# Designing a nanobody against a Thiomicrospira periplasmic heavy metal sensor

Target: MMTWQQIKAIPVVTALSLGLAATSVSTQVLAERNFVLATPVVVLMPHVMPNADLLELTPEQRQEARLIANQMNHEREDNEILTRSLRREMWELLSSSQAPDPDELQKLVKLISETEQARVAMSVECATRLRAVLNADQWDLLVELASDLQ

Starting nanobody, numbered sequentially: QVQLVESGGGPVEAGGSLRLSCAASGRTFFAVAMAWFRQAPGKEREFLSVLNWIPGSTSIADSVKGRFTMSRDPAKITVYLQMNGLKPEDTAVYYCAATGRSDGELLYDEDDYDDWGQGTQVTVSS

Modelled complex:
């Protein structure tokens, strides 16, 4: 059994952090989607523009898909900020030297749960709007492309 | 438990624009929804708009729809009221309000709000 000091001496961050030097382009792509906690539960939109030629998207469809993606990313960034703020408030409440008010705890539990509901709802909205832009053949091909990565 | 500070009021000529700000501080999880109201001299307080922080939806009163829009900045825990095409009848004290209640009810009634700012005066000259 490892001692407490040996446990503290096994830093996971060191090994994982060094790998980023080989993926700087990939890191920049991930940074433009600033919502780690608000990530989509259904991932279709990232497969649209990289496959725009294969999907035979019209110029109008490309423009609409970009507008949807930009709006959904903005909404996810907002949800990320709110989720982080609520988690910080929960930590402050639970880590206080005084026992927290049960009503305040219940309110924070509910609010954090609502950010998860919003995350799911954003995935439904994004898929719904994207389905309205694509025709049936384009939609089926998009789903096939996304399914290879799930 | 939530402190609300309005800013951005003042005199403006008819047809002009103003943007009001309301920053929330303190235990901000008590500001689940935030709203703008106004009260003209001798009148009752009038609902203008409400924003639910989660998922970010807004509702605007019919009387100002098309002229007023509500927006937010989650990083500053601040809501805004953009007022365009201002008329002398928009002269009023504008109030920011917050509530911890969001249980699917439309929050048009001032009695639904627990915390209020001190108000900011908007005066529209002809």
């Amino acid at each position: 059994m490892m001692t407490w000091q040996q446990i503290k001496a096994i830093p996971v961050v060191t090994a994982l952090s060094l790998g980023l030097a080989a993926t700087s382009v990939s890191t920049q792509v991930l940074a433009e989607r600033n919502f780690v906690l608000a990530t989509p539960v259904v991932v279709l939109m990232p497969h649209v523009m990289p496959n725009a030629d294969l999907l035979e998207l019209t110029p109008e469809q490309r423009q609409e898909a970009r507008l949807i993606a930009n709006q959904m990313n903005h909404e996810r960034e907002d949800n990320e900020i709110l989720t982080r703020s609520l988690r910080r408030e929960m930590w402050e409440l639970l880590s206080s030297s005084q026992a927290p008010d049960p009503d305040e705890l219940q309110k924070l539990v509910k609010l954090i749960s609502e950010t998860e509901q919003a995350r799911v709802a954003m995935s439904v909205e994004c898929a719904t709007r994207l389905r309205a832009v694509l025709n049936a053949d384009q939609w089926d091909l998009l789903v096939e492309l996304a399914s290879d990565l799930q | 438990q939530v402190q609300l500070v309005e800013s951005g009021g003042g005199p403006v000529e008819a047809g002009g624009s103003l943007r009001l700000s309301c920053a929330a501080s303190g235990r901000t999880f008590f500001a689940v929804a935030m709203a703008w109201f106004r009260q003209a001299p001798g009148k009752e307080r009038e609902f203008l708009s409400v924003l639910n922080w989660i998922p970010g939806s807004t509702s605007i009163a019919d009387s100002v729809k098309g002229r007023f829009t509500m927006s937010r900045d989650p990083a500053k825990i601040t809501v805004y009221l953009q007022m365009n095409g201002l008329k002398p009848e928009d002269t009023a004290v504008y109030y920011c309000a917050a509530t911890g209640r969001s249980d699917g009810e439309l929050l048009y009634d001032e009695d639904d709000y627990d915390d209020w700012g001190q108000g900011t005066q908007v005066t529209v000259s002809s």

All structures and binding outcomes here are computed predictions, not measurements.

## Asparagine in place of Pro55, glycine in place of Asp103, phenylalanine in place of Gly104

Problem: The starting design is the current lead. Its Pro55 (CDR2) grazes the target's Ala118, while Asp103 and Gly104 (CDR3) lack steady contacts. Which way does binding move with these replacements?

Solution: Sharply downward, by prediction, with no reliable pose. Each replacement alters backbone flexibility, so the loops may change shape.

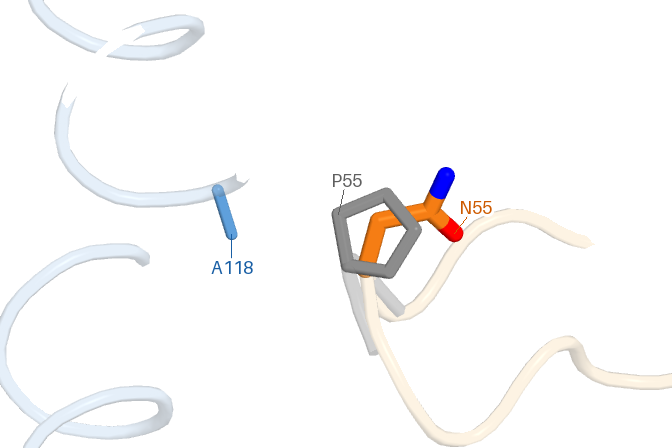
Asparagine in place of Pro55 near target Ala118, with old side chains gray, new ones orange and target residues blue. Only one of the repeated predictions is pictured each time, with dashes for its possible hydrogen bonds; the text follows the consensus of the predictions, so the two can differ.

## Isoleucine in place of Phe30, leucine in place of Gly100, glutamate in place of Asp103

Problem: Phe30 (CDR1) rests against the target's Glu104 and Lys107, and the backbone of Gly100 (CDR3) hydrogen-bonds to that lysine. Asp103 sits free. Does this candidate bind more or less avidly?

Solution: Far less avidly, the model suggests, and its placement is uncertain. Position 100 may tolerate side chains poorly.

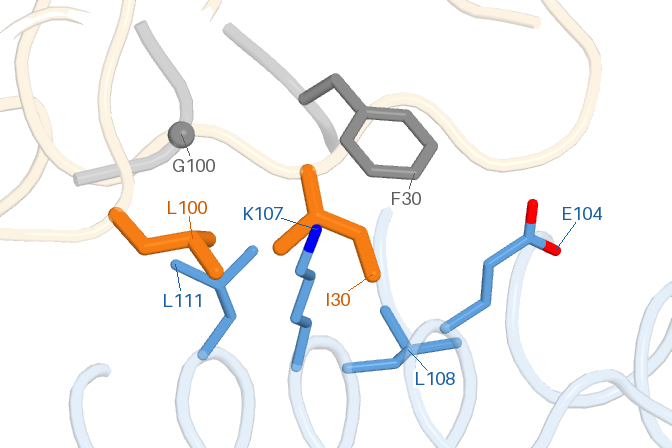
Isoleucine in place of Phe30 and leucine in place of Gly100, near target Glu104 and Lys107.

## Serine in place of Gly56, phenylalanine in place of Gly104

Problem: Neither Gly56 (CDR2) nor Gly104 steadily touches the target. Could you say whether this change is favourable?

Solution: No, it is predicted to be very unfavourable. No dependable pose emerges, and the contacts offer no explanation.

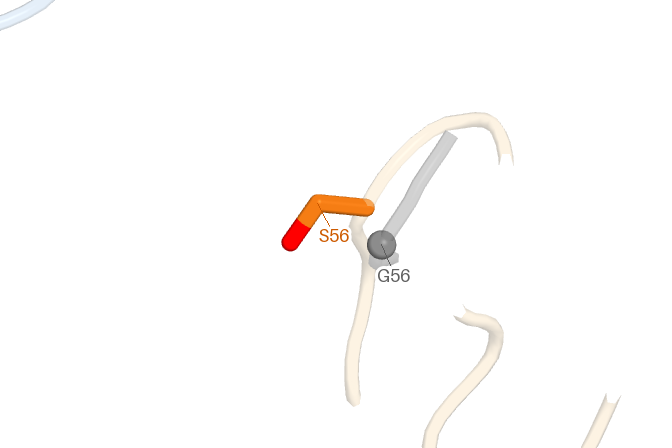
Serine in place of Gly56, with no target residue close enough to draw.

## Serine in place of Thr28, tyrosine in place of Phe30, glycine in place of Pro55

Problem: Thr28 (CDR1) hydrogen-bonds to the target's Glu89, Phe30 meets its Glu104 and Lys107, and Pro55 brushes its Ala118. Is binding unchanged?

Solution: No, predicted binding falls steeply, with no clear pose. Losing threonine's branch and proline's ring may loosen the loops.

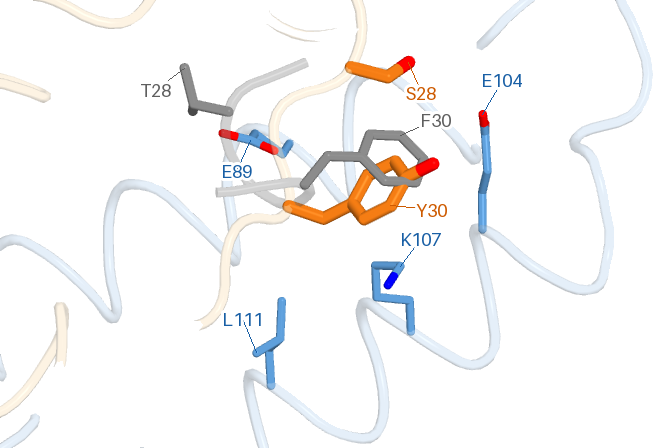
Serine in place of Thr28 and tyrosine in place of Phe30, near target Glu89, Glu104 and Lys107.

## Aspartate in place of Phe29, tyrosine in place of Phe30

Problem: Phe29 (CDR1) lies against the target's Glu89, Glu104, Lys107 and Leu108, its backbone bonding to Glu89. Phe30 shares the Glu104 and Lys107 contacts. Upgrade or downgrade?

Solution: A large predicted downgrade, without a trustworthy pose. Aspartate probably suits neither the leucine nor the like-charged glutamates.

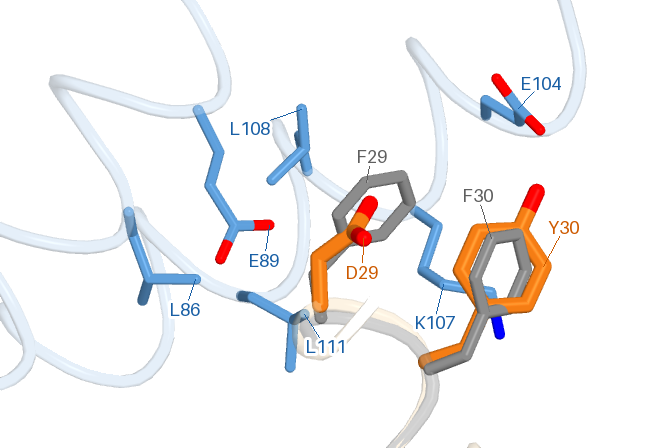
Aspartate in place of Phe29 and tyrosine in place of Phe30, near target Glu89, Glu104 and Leu108.

## Methionine in place of Phe29, serine in place of Gly56, glycine in place of Asp103

Problem: Of these residues, only Phe29 steadily touches the target, at Glu89, Glu104, Lys107 and Leu108. Would this candidate bind more weakly or more strongly?

Solution: More strongly, by prediction, so it becomes the current lead. Met29 keeps those contacts except the packing against Glu89, while Ser56 and Gly103 sit free. Thr28 gains a hydrogen bond to the target's Ser85, and Arg27 and Ile54 reach its Glu89 and Leu82, respectively. Flexible, nonpolar methionine may let the loop settle, though its effect is not isolated.

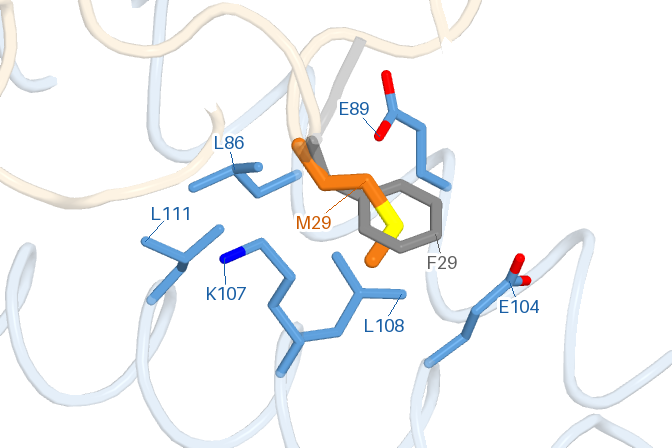
Methionine in place of Phe29, near target Glu89, Glu104, Lys107 and Leu108.

## Tyrosine in place of Arg27, serine in place of Gly100

Problem: Arg27 (CDR1) forms a salt bridge with the target's Glu104 and leans on its Glu89. Gly100 skims its Lys107 and Leu111. Which way does binding move?

Solution: Far downward in the model, with no settled pose. Removing a positive charge beside glutamates is a plausible cause.

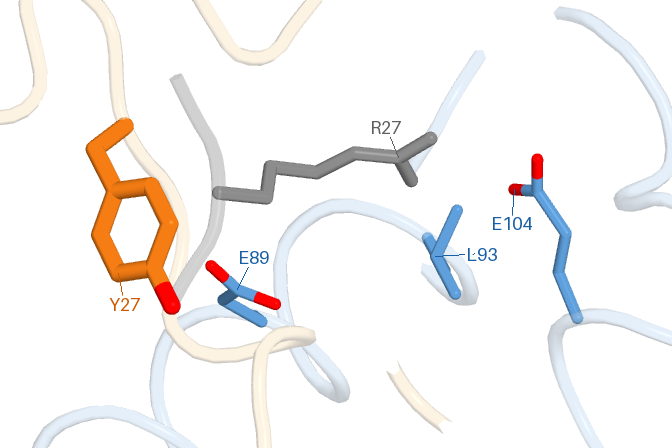
Tyrosine in place of Arg27, near target Glu89 and Glu104.

## Asparagine in place of Thr28, alanine in place of Ile54

Problem: Thr28 hydrogen-bonds to the target's Ser85 and Glu89, and Ile54 (CDR2) covers its Leu82, Glu114 and Thr115. Is binding more or less avid?

Solution: Much less avid, the prediction suggests, and the pose is unresolved. Alanine is probably too small to cover that patch.

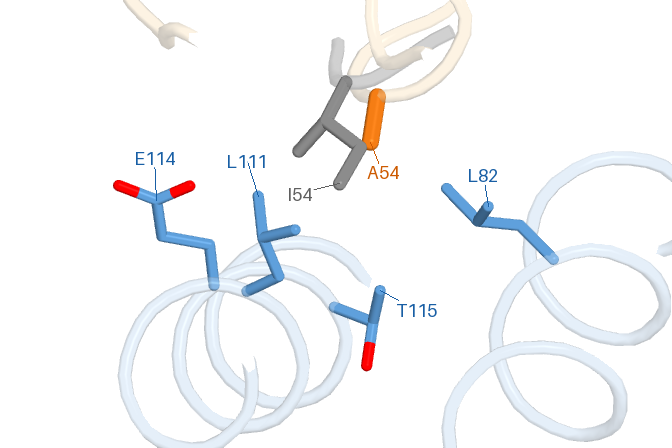
Alanine in place of Ile54, near target Leu82, Glu114 and Thr115.

## Aspartate in place of Thr28, asparagine in place of Ser56

Problem: Thr28 bonds to the target's Ser85 and Glu89, while Ser56 has no steady partner. Would you call this change favourable?

Solution: No, it is computed to be highly unfavourable, leaving no credible pose. Asp28 may repel the target's Glu89.

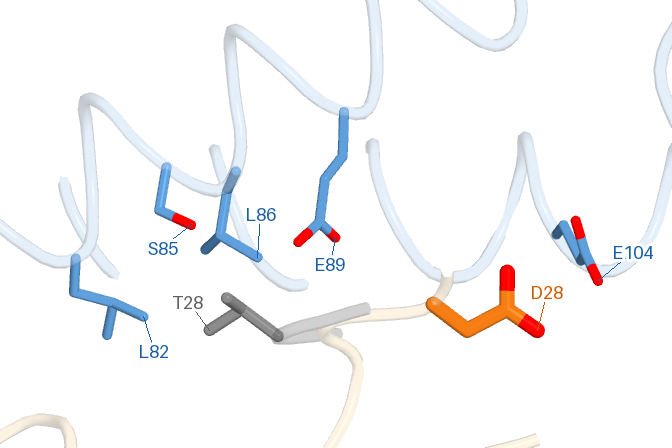
Aspartate in place of Thr28, near target Ser85 and Glu89.

## Phenylalanine in place of Met29, arginine in place of Phe30, glutamine in place of Ala33

Problem: Met29 meets the target's Glu89, Glu104, Lys107 and Leu108, and Phe30 its Glu104. Ala33 (CDR1) has no steady contact. Does binding stay the same?

Solution: No, predicted binding goes down. Phe29 misses the target's Lys107, Arg30 and Gln33 find no partner, and Thr28 loses the target's Ser85. CDR1 seems to fit less closely.

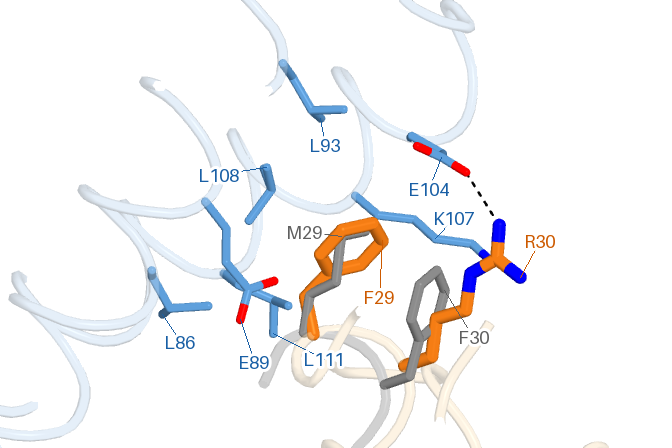
Phenylalanine in place of Met29 and arginine in place of Phe30, near target Glu104, Lys107 and Leu108.

## Tyrosine in place of Arg27, threonine in place of Ser56, serine in place of Gly100

Problem: Arg27 engages the target's Glu89 and Glu104, Gly100 brushes its Lys107 and Leu111, and Ser56 sits free. Upgrade or downgrade?

Solution: A severe predicted downgrade, with no reliable pose. Thr56 does not rescue the Tyr27 and Ser100 pairing.

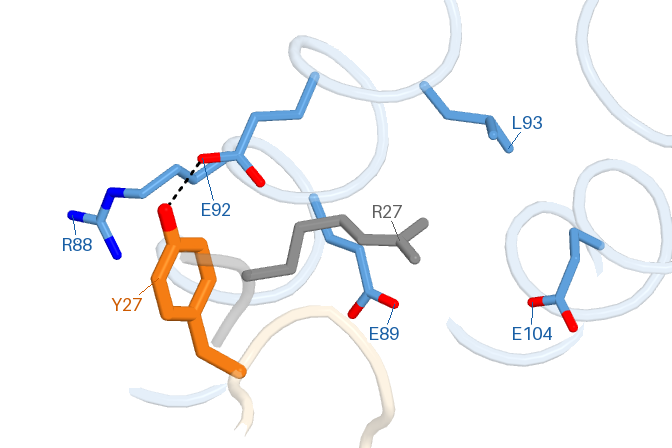
Tyrosine in place of Arg27, near target Glu89, Glu92 and Glu104.

## Serine in place of Thr28, aspartate in place of Gly100

Problem: Thr28 bonds to the target's Ser85 and Glu89, and Gly100 lightly touches its Lys107 and Leu111. Would binding be weaker or stronger?

Solution: Far weaker, by prediction. Asp100 forms a salt bridge with the target's Lys107, but the pose shifts. Ser28 keeps only its backbone bond to the target's Glu89, and Met29 and Val32 lose its Lys107 and Leu111, respectively. The bridge apparently cannot repay these losses.

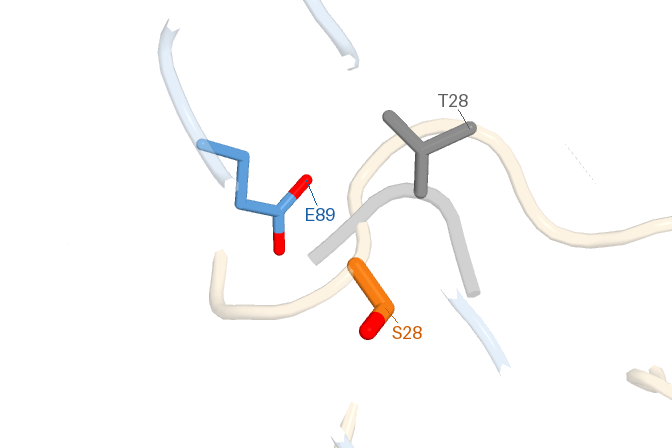
Serine in place of Thr28, near target Glu89.

## Valine in place of Thr28, asparagine in place of Pro55

Problem: Thr28 hydrogen-bonds to the target's Ser85 and Glu89, while Pro55 now lacks steady contact. Which way does binding move?

Solution: Upward in the model, making this the current lead. Val28 rests on the target's Ser85 and keeps the backbone bond to Glu89, so threonine's branched shape may matter more than its hydroxyl. Asn55 grazes the target's Glu75 and Met122, and Ser56 now meets its Glu75 and hydrogen-bonds to Asp78, although Phe30 loses contact. Either replacement could account for the gain.

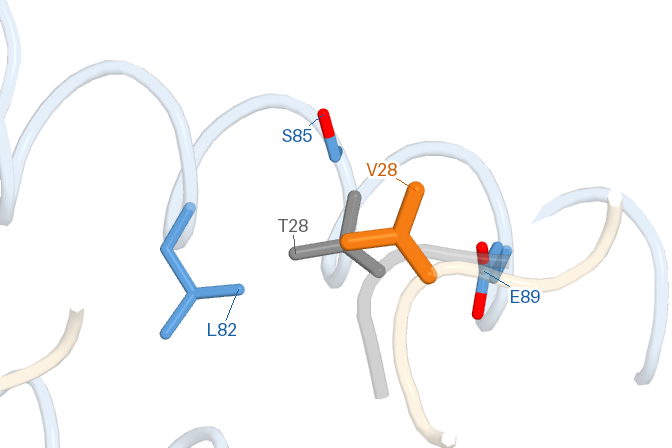
Valine in place of Thr28, near target Leu82, Ser85 and Glu89.

## Phenylalanine in place of Met29, arginine in place of Ala33, aspartate in place of Gly103

Problem: Met29 meets the target's Glu89, Glu104, Lys107 and Leu108, Gly103 skims its Glu114, and Ala33 sits free. Is binding more or less avid?

Solution: Less avid, the model suggests. Yet Phe29 adds the target's Leu111, and Asp103 and Arg27 form salt bridges with its Lys110 and Glu89, respectively. Arg33 finds no partner, and Ser56 loses packing against the target's Asp78. The contacts do not readily explain the decline.

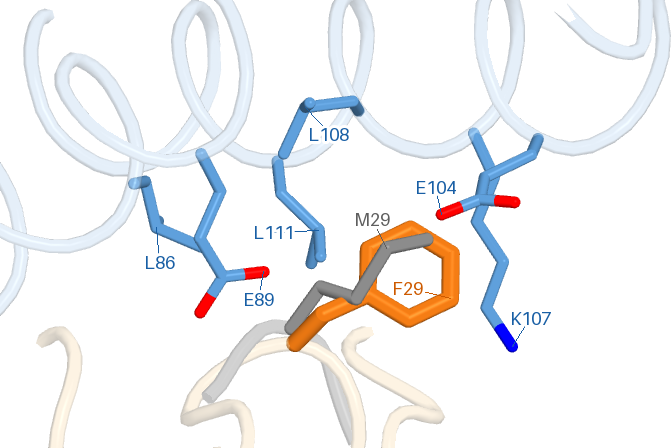
Phenylalanine in place of Met29, near target Lys107, Leu108 and Leu111.

## Tyrosine in place of Trp53, glycine in place of Ser102, tyrosine in place of Gly103

Problem: Trp53 (CDR2) covers the target's Asp78, Ile81 and Leu82. Ser102 (CDR3) hydrogen-bonds to its Glu114, which Gly103 brushes. May I ask whether this change is favourable?

Solution: No, it is predicted to be unfavourable. Tyr103 lies against the target's Glu114 and bonds to it through the backbone, but Tyr53 and Gly102 make only glancing contacts. Losing the broad ring and serine's bond probably outweighs that gain.

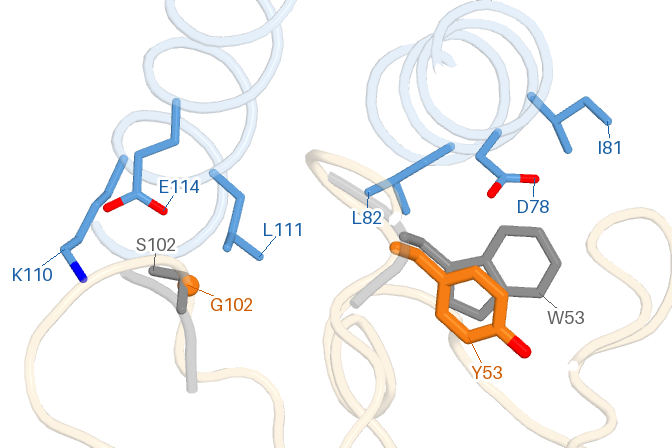
Tyrosine in place of Trp53 and glycine in place of Ser102, near target Asp78, Leu82 and Glu114.

## Arginine in place of Ser57, phenylalanine in place of Gly104

Problem: Neither Ser57 (CDR2) nor Gly104 has a steady target contact. Do these replacements leave binding unchanged?

Solution: No, predicted binding goes up, and this becomes the current lead. Arg57 forms salt bridges with the target's Glu75 and Glu125, and Phe104 lies against its Glu114 and Gln117. Both plausibly extend the interface. Phe104 also appeared in much poorer candidates, so any benefit may depend on the rest of the binder.

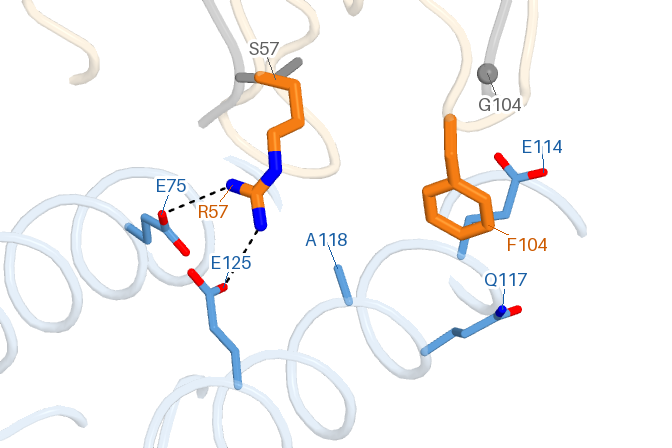
Arginine in place of Ser57 and phenylalanine in place of Gly104, near target Glu75, Glu114, Gln117 and Glu125.

## Tyrosine in place of Val32, serine in place of Phe104

Problem: Val32 (CDR1) touches the target's Leu111, and Phe104 its Glu114 and Gln117. Upgrade or downgrade?

Solution: A large predicted downgrade. Tyr32 keeps the target's Leu111 and adds Leu82, but Ser104 has no steady contact. The lost ring, crowding by tyrosine, or both may be responsible.

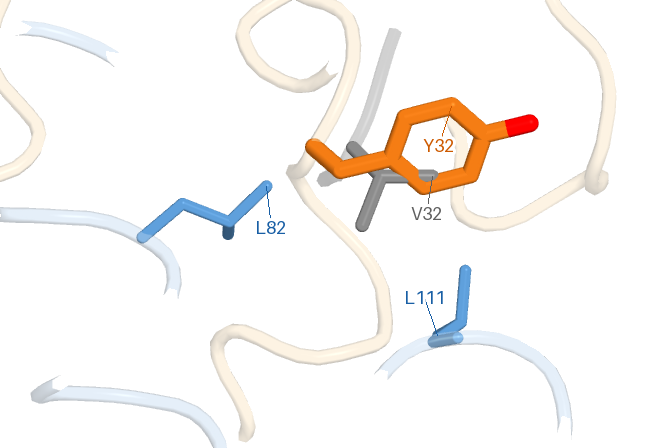
Tyrosine in place of Val32, near target Leu82 and Leu111.

## What this target wants

The best design carries Val28, Met29, Asn55, Ser56, Arg57, Gly103 and Phe104. It is predicted to bind far better than the start, with a confidently modelled interface.

Final sequence: QVQLVESGGGPVEAGGSLRLSCAASGRVMFAVAMAWFRQAPGKEREFLSVLNWINSRTSIADSVKGRFTMSRDPAKITVYLQMNGLKPEDTAVYYCAATGRSGFELLYDEDDYDDWGQGTQVTVSS

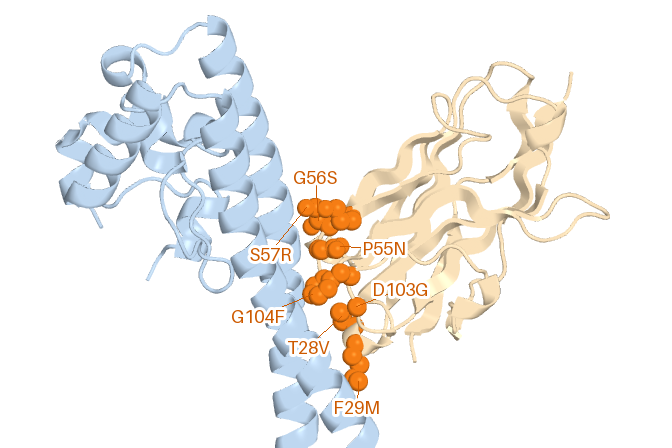
The final complex, with the target pale blue, the binder pale orange and changed side chains as orange spheres.

The predictions favor arginines facing the acidic residues on the target's helices: binder Arg27 at Glu104, Arg57 at Glu75 and Glu125, and framework Arg72 at Asp78, where Ser56 also hydrogen-bonds.

They also favor well-sized nonpolar side chains: branched Val28 at the target's Ser85, flexible Met29 at its Leu108, compact Val32 at Leu111, broad Trp53 at Asp78, Ile54 at Leu82 and Phe104 at Glu114 and Gln117. Backbone hydrogen bonds link binder positions 28 and 29 to the target's Glu89, Gly100 to its Lys107 and Gly103 to its Glu114.

Because replacements always came in groups, the warnings are tentative. The predictions argue against acidic residues at binder positions 28 and 29, any of the side chains tried at 100, replacing Arg27 or Phe30, and shrinking Trp53, Ile54 or Phe104.